# A nanobody against an archaeal SIS domain-containing protein

How does a binder grip a surface where glycines and alanines lie beside bulky tryptophans and positively charged arginines? Small residues leave backbone within reach but offer little side chain to hold, while their large neighbors make demands of shape and charge. That is the problem at this largely helical site on a SIS domain-containing protein from Archaea.

Target sequence: MGKALVATLGAGRGTWGHVARLIATEEWDSILLVSNEWAKEKFAPAKGVEWILLNNRAGFDIIKDTIKEKLPKGEIAISMASGAGKEHMALIAALNETKRTYTIVTLTKNGIKYY

Starting nanobody: EVQLVESGGGVVQPGGSLRLSCAASGFTFSDLIMNWYRQAAGIERELIASIYDNGHTVYVDSVKGRFTISRDNSENTMYLQMNSLRAEDTGLYYCAALNAKGDDRNMYWGQGTLVTVSS

This is the structural model for those sequences.
């Protein structure tokens, strides 16, 4: 019985190593990346992921509704270490509207932590 | 001017080992996300290993356990240690780099170094 990771992955490459390590550190049943085509072409995850590919003109409700349609079943851990405010807010709105509980996952000096 | 220069390619028998180097100049090296790509004759270049600026490494399944990517920030050099080489590892090996910080989103490439694995 595993957990799903839902993470934003933005154009700020300084956070990509953090996201890549999150993907590799746990046994995720599924991984959903809210991102864009440019990042997909250059980001190297340790295992297979499912992508939401946003263009920068997509409206908030479209982003939110696309996330809602693709949210995995079961327990959700989220990371918003990468990405920008619009997709962060859209992810939270999608979780709230579907009444999904979630934890926040991050890497610390003491390893992976959930909040 | 930025530059990536690969070295260390050569001819080796199956089961043998090679170590590739990629010397980077003109970059802030510790800020680089660095990759190795491989191109066999007649096919598209494929990503085989990455090392992020935080040190995290990623490998494709076909090389996992046999190849090790590493970096030495004091020498501005990335390495690929290739063990247990097989005929299907033959190809041109390219170093690539992407700045993790700043506005420069370009991917930079070296010219490649040839690895031939044959009996």
């Amino acid at each position: 019985m595993g957990k799903a990771l839902v993470a934003t992955l933005g154009a700020g490459r300084g956070t990509w190593g953090h996201v890549a390590r999150l993907i590799a550190t746990e046994e995720w049943d599924s991984i959903l990346l809210v991102s864009n085509e440019w990042a997909k072409e250059k980001f190297a995850p340790a295992k297979g992921v499912e992508w939401i590919l946003l263009n920068n003109r997509a409206g908030f409700d479209i982003i939110k509704d696309t996330i809602k349609e693709k949210l995995p079943k079961g327990e959700i851990a989220i990371s918003m270490a990468s990405g920008a405010g619009k997709e962060h807010m859209a992810l939270i709105a999608a979780l709230n509207e579907t009444k999904r509980t979630y934890t926040i996952v991050t890497l610390t000096k003491n390893g992976i932590k959930y909040y | 001017e930025v530059q990536l220069v690969e070295s260390g390619g050569g001819v080796v028998q199956p089961g043998g080992s090679l170590r590739l180097s990629c010397a980077a100049s003109g970059f802030t090296f510790s800020d680089l996300i660095m990759n190795w790509y491989r191109q066999a004759a007649g096919i598209e270049r494929e990503l085989i290993a990455s090392i992020y600026d935080n040190g995290h490494t990623v490998y494709v399944d076909s090389v996992k356990g046999r190849f090790t990517i590493s970096r030495d920030n004091s020498e501005n050099t990335m390495y690929l240690q290739m063990n247990s080489l097989r005929a299907e590892d033959t190809g041109l090996y390219y170093c690539a780099a992407l700045n993790a910080k700043g506005d420069d989103r370009n991917m930079y490439w070296g010219q490649g170094t040839l690895v031939t694995v044959s009996s």

All structures here are computed, and every verdict on binding comes from a prediction about the interface, not a measurement. Each nanobody mutant is compared with the reference, the best design so far. Numbering is sequential along each chain.

## Around the target's Gly17 helix

In CDR2, the binder's Tyr52 lies against target Trp16, Gly17, Ala20 and Phe43 and hydrogen-bonds to the Ala44 backbone. What happens when Tyr52Phe removes its hydroxyl? The mutant is predicted to bind far more weakly. It has no reliable modelled placement, so blaming the missing hydrogen bond is only an inference.

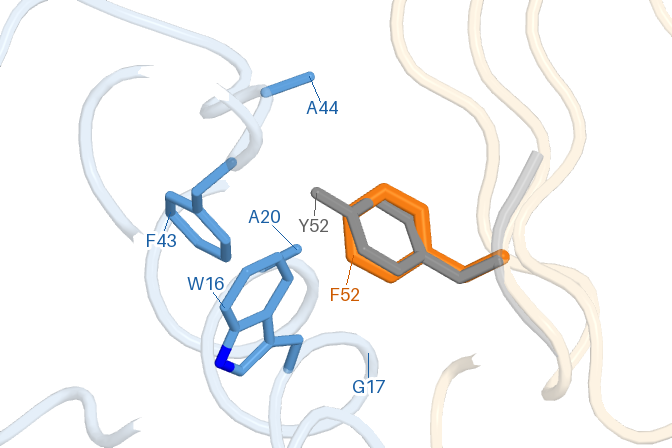
Tyr52Phe overlaid on the reference pose by target Trp16, Phe43 and Ala44, with the old side chain gray, the new one orange and target residues blue. In every panel, a dashed line is a polar contact in that particular model; the text counts only contacts that most of the models share.

Can Tyr52Arg, offering other hydrogen-bond donors, take over those same contacts? This edit is predicted to be strongly deleterious. The binder's position is again uncertain, but a flexible, charged chain probably substitutes poorly for a ring on this nonpolar patch.

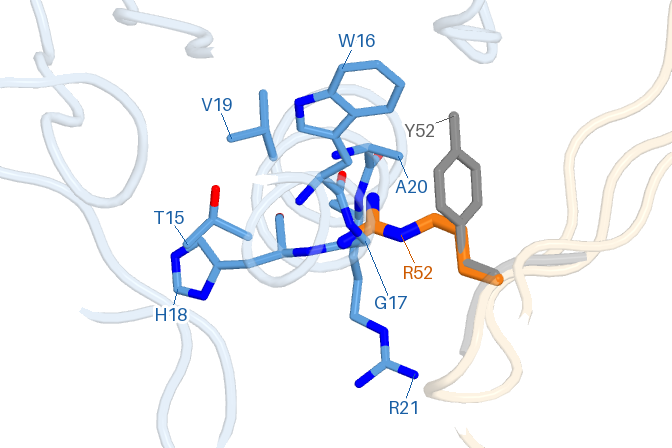
Tyr52Arg overlaid on the reference pose, with target Trp16, Gly17, Ala20 and Arg21.

In CDR3, Ala100 touches target Arg13 and shares a backbone-to-backbone hydrogen bond with Gly14. How does the larger ring of Ala100His fare? It is computed to be highly unfavorable. Histidine instead contacts target Ala11, Gly12, Trp16 and Trp38, bonding to Trp16 and the Gly12 backbone, while binder His56, Asn99 and Gly102 lose hydrogen bonds. Its bulk seems to rearrange the interface at a cost the new contacts cannot repay.

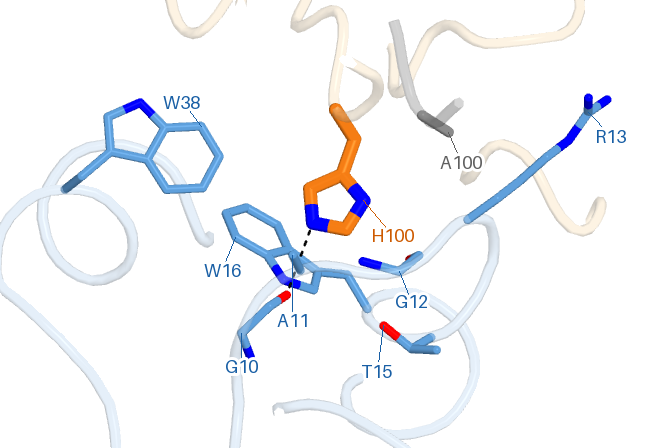
Ala100His among target Ala11, Gly12, Arg13, Trp16 and Trp38.

The binder's His56 rests on target Ala20 and Arg21 and hydrogen-bonds to the Ala20 backbone. What does His56Tyr do? The mutant is predicted to bind more weakly. Tyrosine extends the packing to target Ala24 but gives up the hydrogen bond, apparently a poor trade for this large ring.

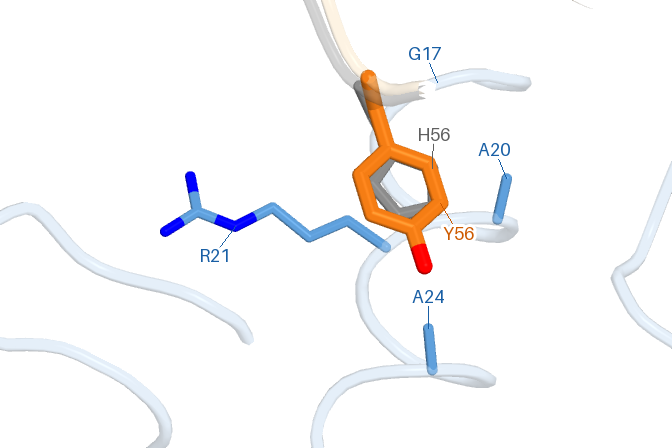
His56Tyr beside target Ala20, Arg21 and Ala24.

Ser50 of CDR2 only grazes target Ala44. Is there a use for the longer reach of Ser50Lys? The edit is predicted to be very harmful. No dependable pose emerges; crowding, or a positive charge near target Lys42, could be responsible.

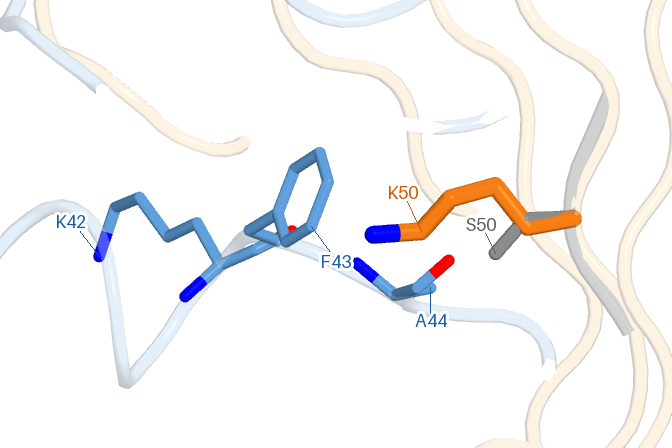
Ser50Lys overlaid on the reference pose, with target Lys42, Phe43 and Ala44.

What if His56Leu replaces the ring that touches target Ala20 and Arg21 with a side chain unable to hydrogen-bond? This mutant is predicted to bind more tightly and becomes the reference. Leucine covers target Ala20, Arg21 and Ala24, and binder Ile33 now meets target Trp16. Tyrosine reaches the same helix residues and also loses the bond, so the difference may be shape, with compact leucine fitting better against alanine methyl groups.

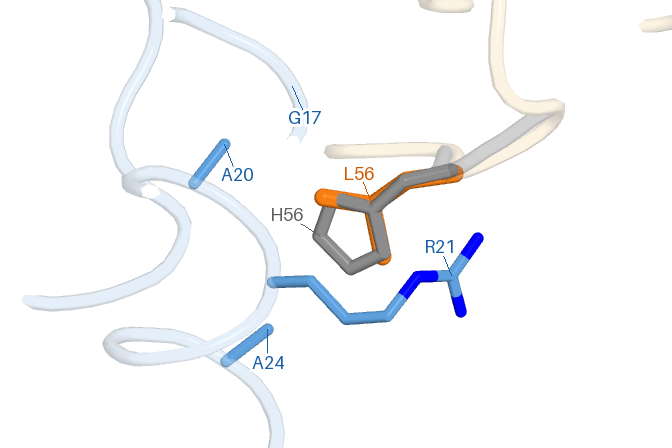
His56Leu beside target Ala20, Arg21 and Ala24.

## The patch around target Arg13 and Trp16

With Ile33 of CDR1 now against target Trp16, does trimming one carbon through Ile33Val matter? The change is computed to be strongly unfavorable. Valine keeps no consistent target contact, and target Arg13 loses its packing with binder Ala100 and its hydrogen bond to binder Gly102. Isoleucine's extra length probably both reaches the tryptophan and helps seat CDR3.

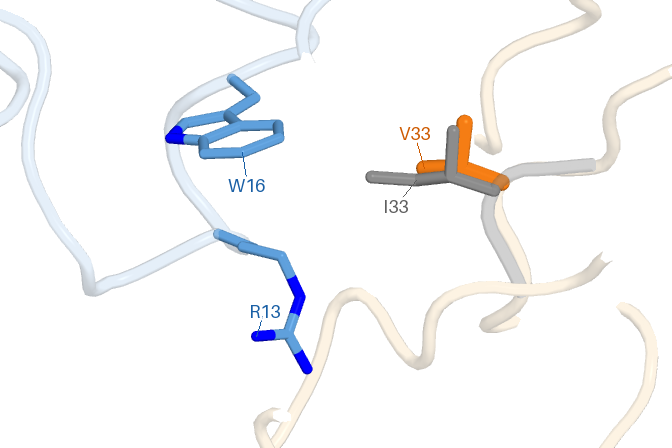
Ile33Val with target Arg13 and Trp16.

Binder Ala100 still touches target Arg13 and bonds to the Gly14 backbone. What comes of adding a small branch with Ala100Thr? The edit is predicted to be beneficial and is carried forward. The contacts are unchanged and do not explain the gain. Threonine may fill the space more snugly or restrain the loop, without histidine's bulk.

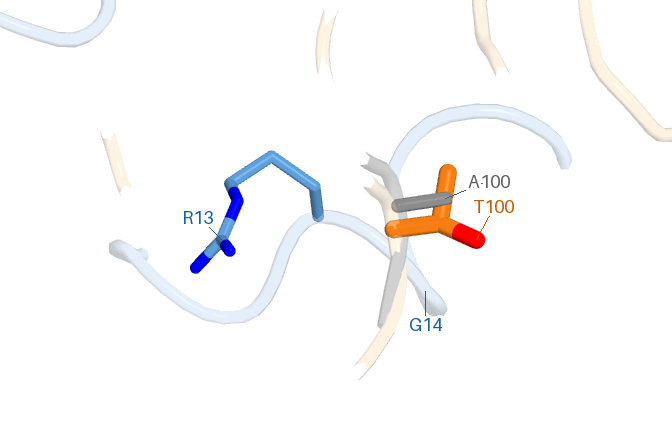
Ala100Thr next to target Arg13 and Gly14.

Could Tyr52Ile, with an aliphatic side chain, stand in for the ring that spans target Trp16, Gly17, Ala20 and Phe43 and bonds to Ala44? The mutant is predicted to bind much more weakly. Its pose is unresolved, but isoleucine has neither a flat face nor a hydroxyl, and both plausibly count.

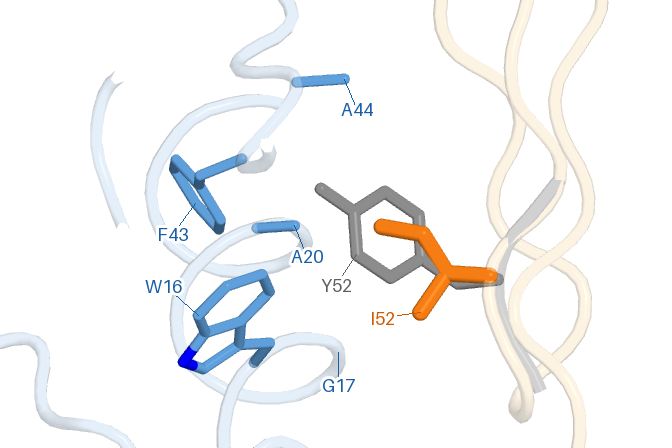
Tyr52Ile overlaid on the reference pose, with target Trp16, Gly17, Ala20, Phe43 and Ala44.

Arg105 of CDR3 leans on target Trp38. Does Arg105Lys, with the same charge in another shape, make a difference? It is predicted to be neutral, and the reference stands. Lysine also lies against Trp38, suggesting that either long chain serves.

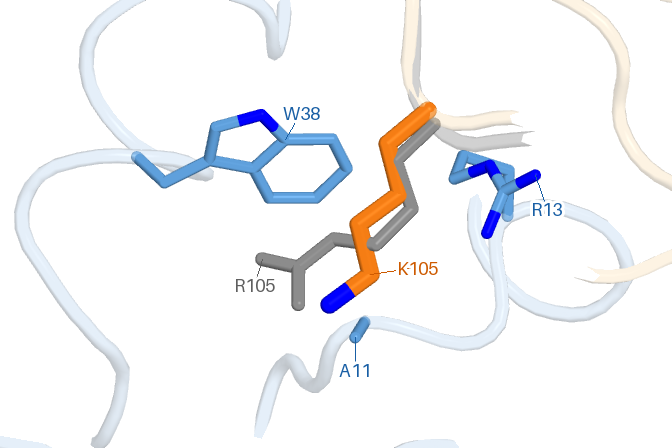
Arg105Lys with target Ala11, Arg13 and Trp38.

The binder's Asn99 hydrogen-bonds through its backbone to target Arg13. What follows when Asn99Pro constrains that backbone? The edit is predicted to be helpful and joins the reference. Proline keeps the bond, although binder Gly102 loses its own to Arg13. No new contact accounts for the gain; proline may hold CDR3 nearer its bound shape.

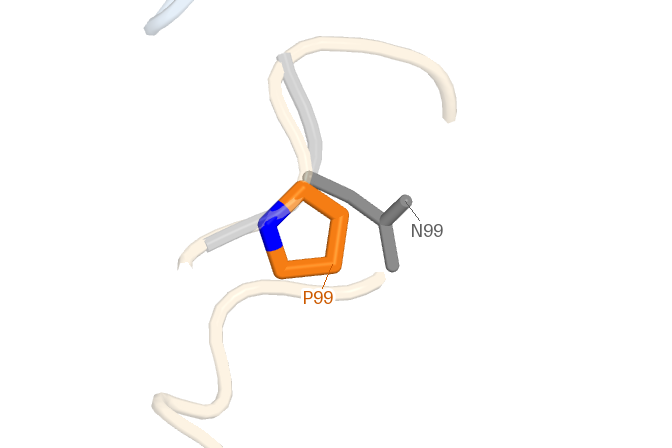
Asn99Pro, with no target residue close enough to be drawn.

## The hydrogen bonds of CDR2 and CDR3

Binder Asn54 sits on target Gly17, hydrogen-bonds to that residue's backbone, and bonds through its own backbone to target Arg21. Can Asn54Ser do the same with a shorter polar group? The edit is predicted to be severely deleterious. Serine merely brushes Arg21, and binder Leu56 loses touch with target Ala24. Asparagine's length appears necessary to reach the helix.

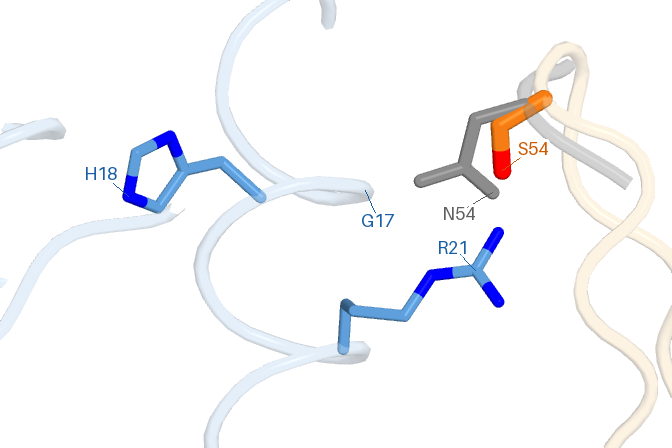
Asn54Ser beside target Gly17, His18 and Arg21.

The binder's Thr100 contacts target Arg13 and the Gly14 backbone. How does Thr100Lys compare? This mutant is predicted to bind far more weakly. Lysine retains those contacts and adds packing on Gly14, so the contacts alone give no explanation. A long, positive side chain beside Arg13 may bring repulsion or crowding.

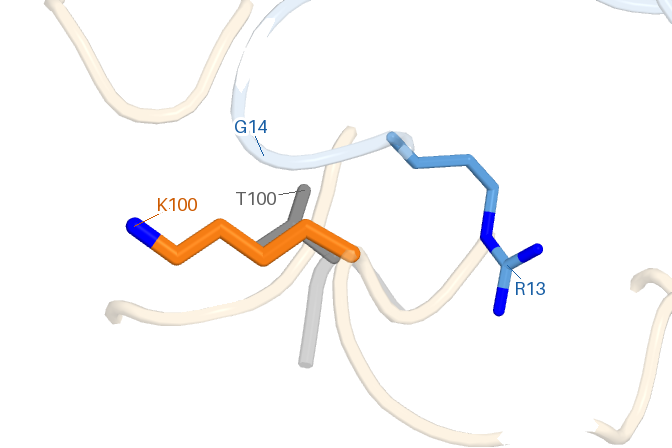
Thr100Lys next to target Arg13 and Gly14.

Gly102 of CDR3 now scarcely meets target Arg13. What does it mean to give it a side chain with Gly102Ser? The edit is predicted to be harmless, without a gain, and is not kept. A backbone hydrogen bond to Arg13 returns, suggesting that this bond is worth little here.

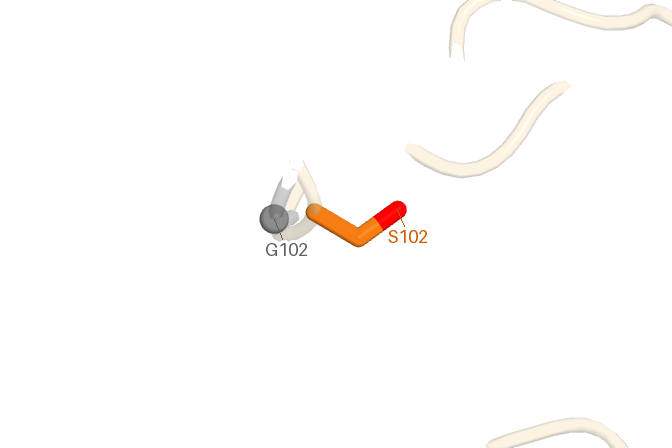
Gly102Ser, with no target residue near enough to show.

In the present reference, Tyr52 covers target Trp16, Gly17 and Ala20 and still bonds to the Ala44 backbone. How does Tyr52Phe behave in this setting? It is computed to be unfavorable, though by less than before. The ring keeps its packing and also touches target Phe43, but the hydrogen bond is gone and binder Val58 slips off Ala44. That points to the hydroxyl as a tether to the target's loop.

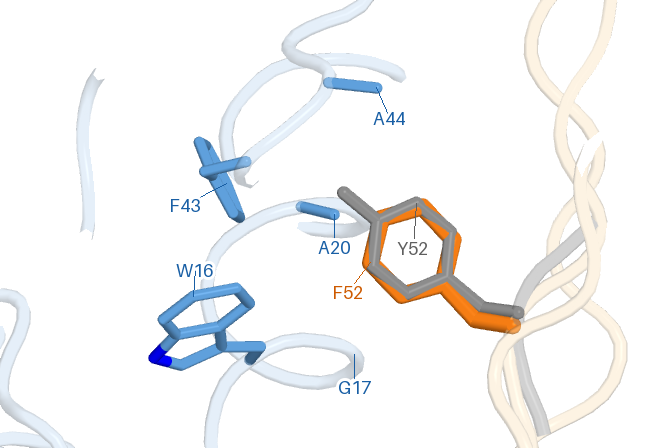
Tyr52Phe among target Trp16, Gly17, Ala20, Phe43 and Ala44.

## The target's tryptophans and the rim of the site

Binder Arg105, still on target Trp38, now also lies near the like charge of target Arg13. Does Arg105Lys matter under these conditions? Once more it is predicted to be neutral, so arginine stays. Lysine preserves the Trp38 contact without the close approach of charges, which therefore seems to cost little.

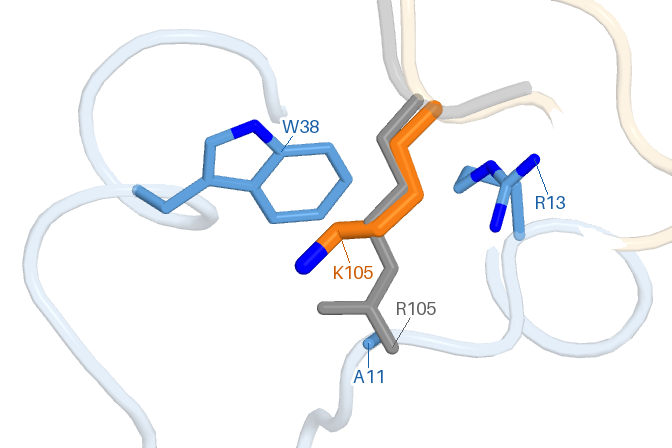
Arg105Lys near target Ala11, Arg13 and Trp38.

Where binder Ile33 meets target Trp16, will Ile33Asn, similar in size but polar, do as well? The mutant is predicted to bind much more weakly. Asparagine makes only glancing contact with target Arg13 and Trp16. Taken with valine, this suggests that the position needs both reach and a nonpolar surface.

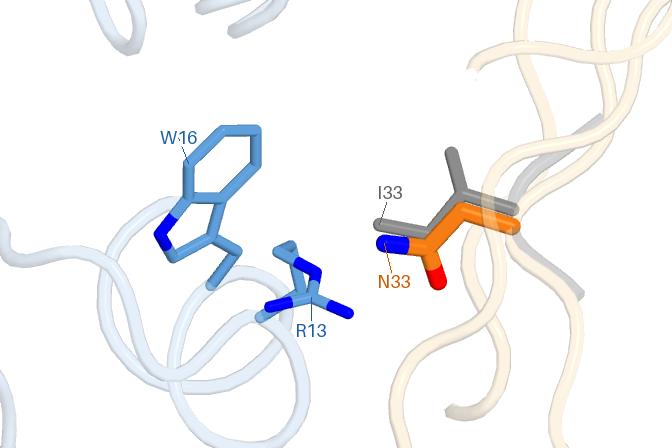
Ile33Asn with target Arg13 and Trp16.

Asp103 of CDR3 is in marginal contact with target Arg13. What is the effect of removing its negative charge with Asp103Gln? The edit is predicted to be neutral and is left behind. Glutamine's contact is just as faint, so the charge probably contributes little.

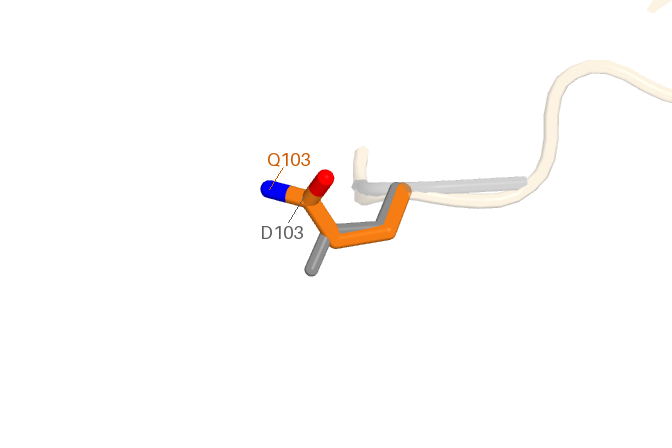
Asp103Gln, with no target residue within drawing distance.

Binder Ser50 still only skims target Ala44. What about offering a broad aromatic surface through Ser50Trp? The edit is predicted to be harmful. Tryptophan does press against Ala44, so the loss is not evident from its contacts. Since lysine also does poorly, space here may be limited.

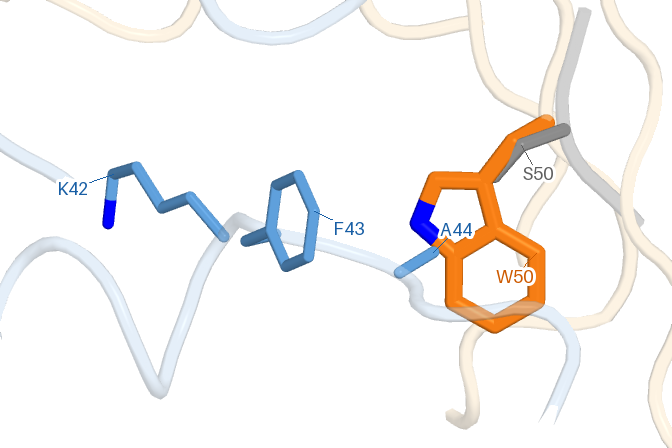
Ser50Trp beside target Lys42, Phe43 and Ala44.

## The whole interface

The best design in the series combines His56Leu, Asn99Pro and Ala100Thr. It has a confidently modelled interface and is predicted to bind far more tightly than the starting nanobody.

Final sequence: EVQLVESGGGVVQPGGSLRLSCAASGFTFSDLIMNWYRQAAGIERELIASIYDNGLTVYVDSVKGRFTISRDNSENTMYLQMNSLRAEDTGLYYCAALPTKGDDRNMYWGQGTLVTVSS

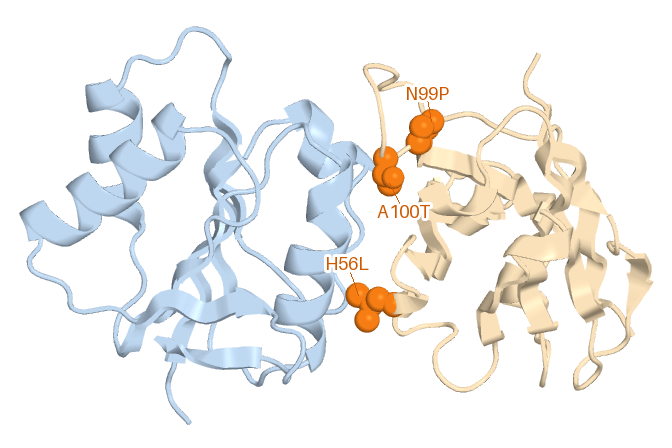
The final complex, with the target pale blue, the binder pale orange and the side chains that differ from the start as orange spheres.

What, then, does this target want from a binder? In CDR2, the predictions favor Tyr52, with its ring on the helix and its hydroxyl at the target's Ala44 backbone, and Asn54, long enough to bond to target Gly17. They prefer aliphatic Leu56 over either ring tried against target Ala20, Arg21 and Ala24. In CDR1, they favor the nonpolar reach of Ile33 toward target Trp16.

In CDR3, the predictions favor rigid Pro99 and small, branched Thr100, whose backbones bond to target Arg13 and Gly14 respectively. Arginine and lysine serve equally at binder position 105, and positions 102 and 103 tolerate the mild edits tried. Binder Leu47, Val58, Leu98, Asp104 and Met107 also contact the target, but their preferences are untested.

The predictions argue against large side chains at binder position 50, histidine or lysine at 100, shortening 33 or 54, making 33 polar, and replacing Tyr52. Added contacts alone are a poor guide to predicted binding on this surface, where side chains of the right length and shape appear to matter more.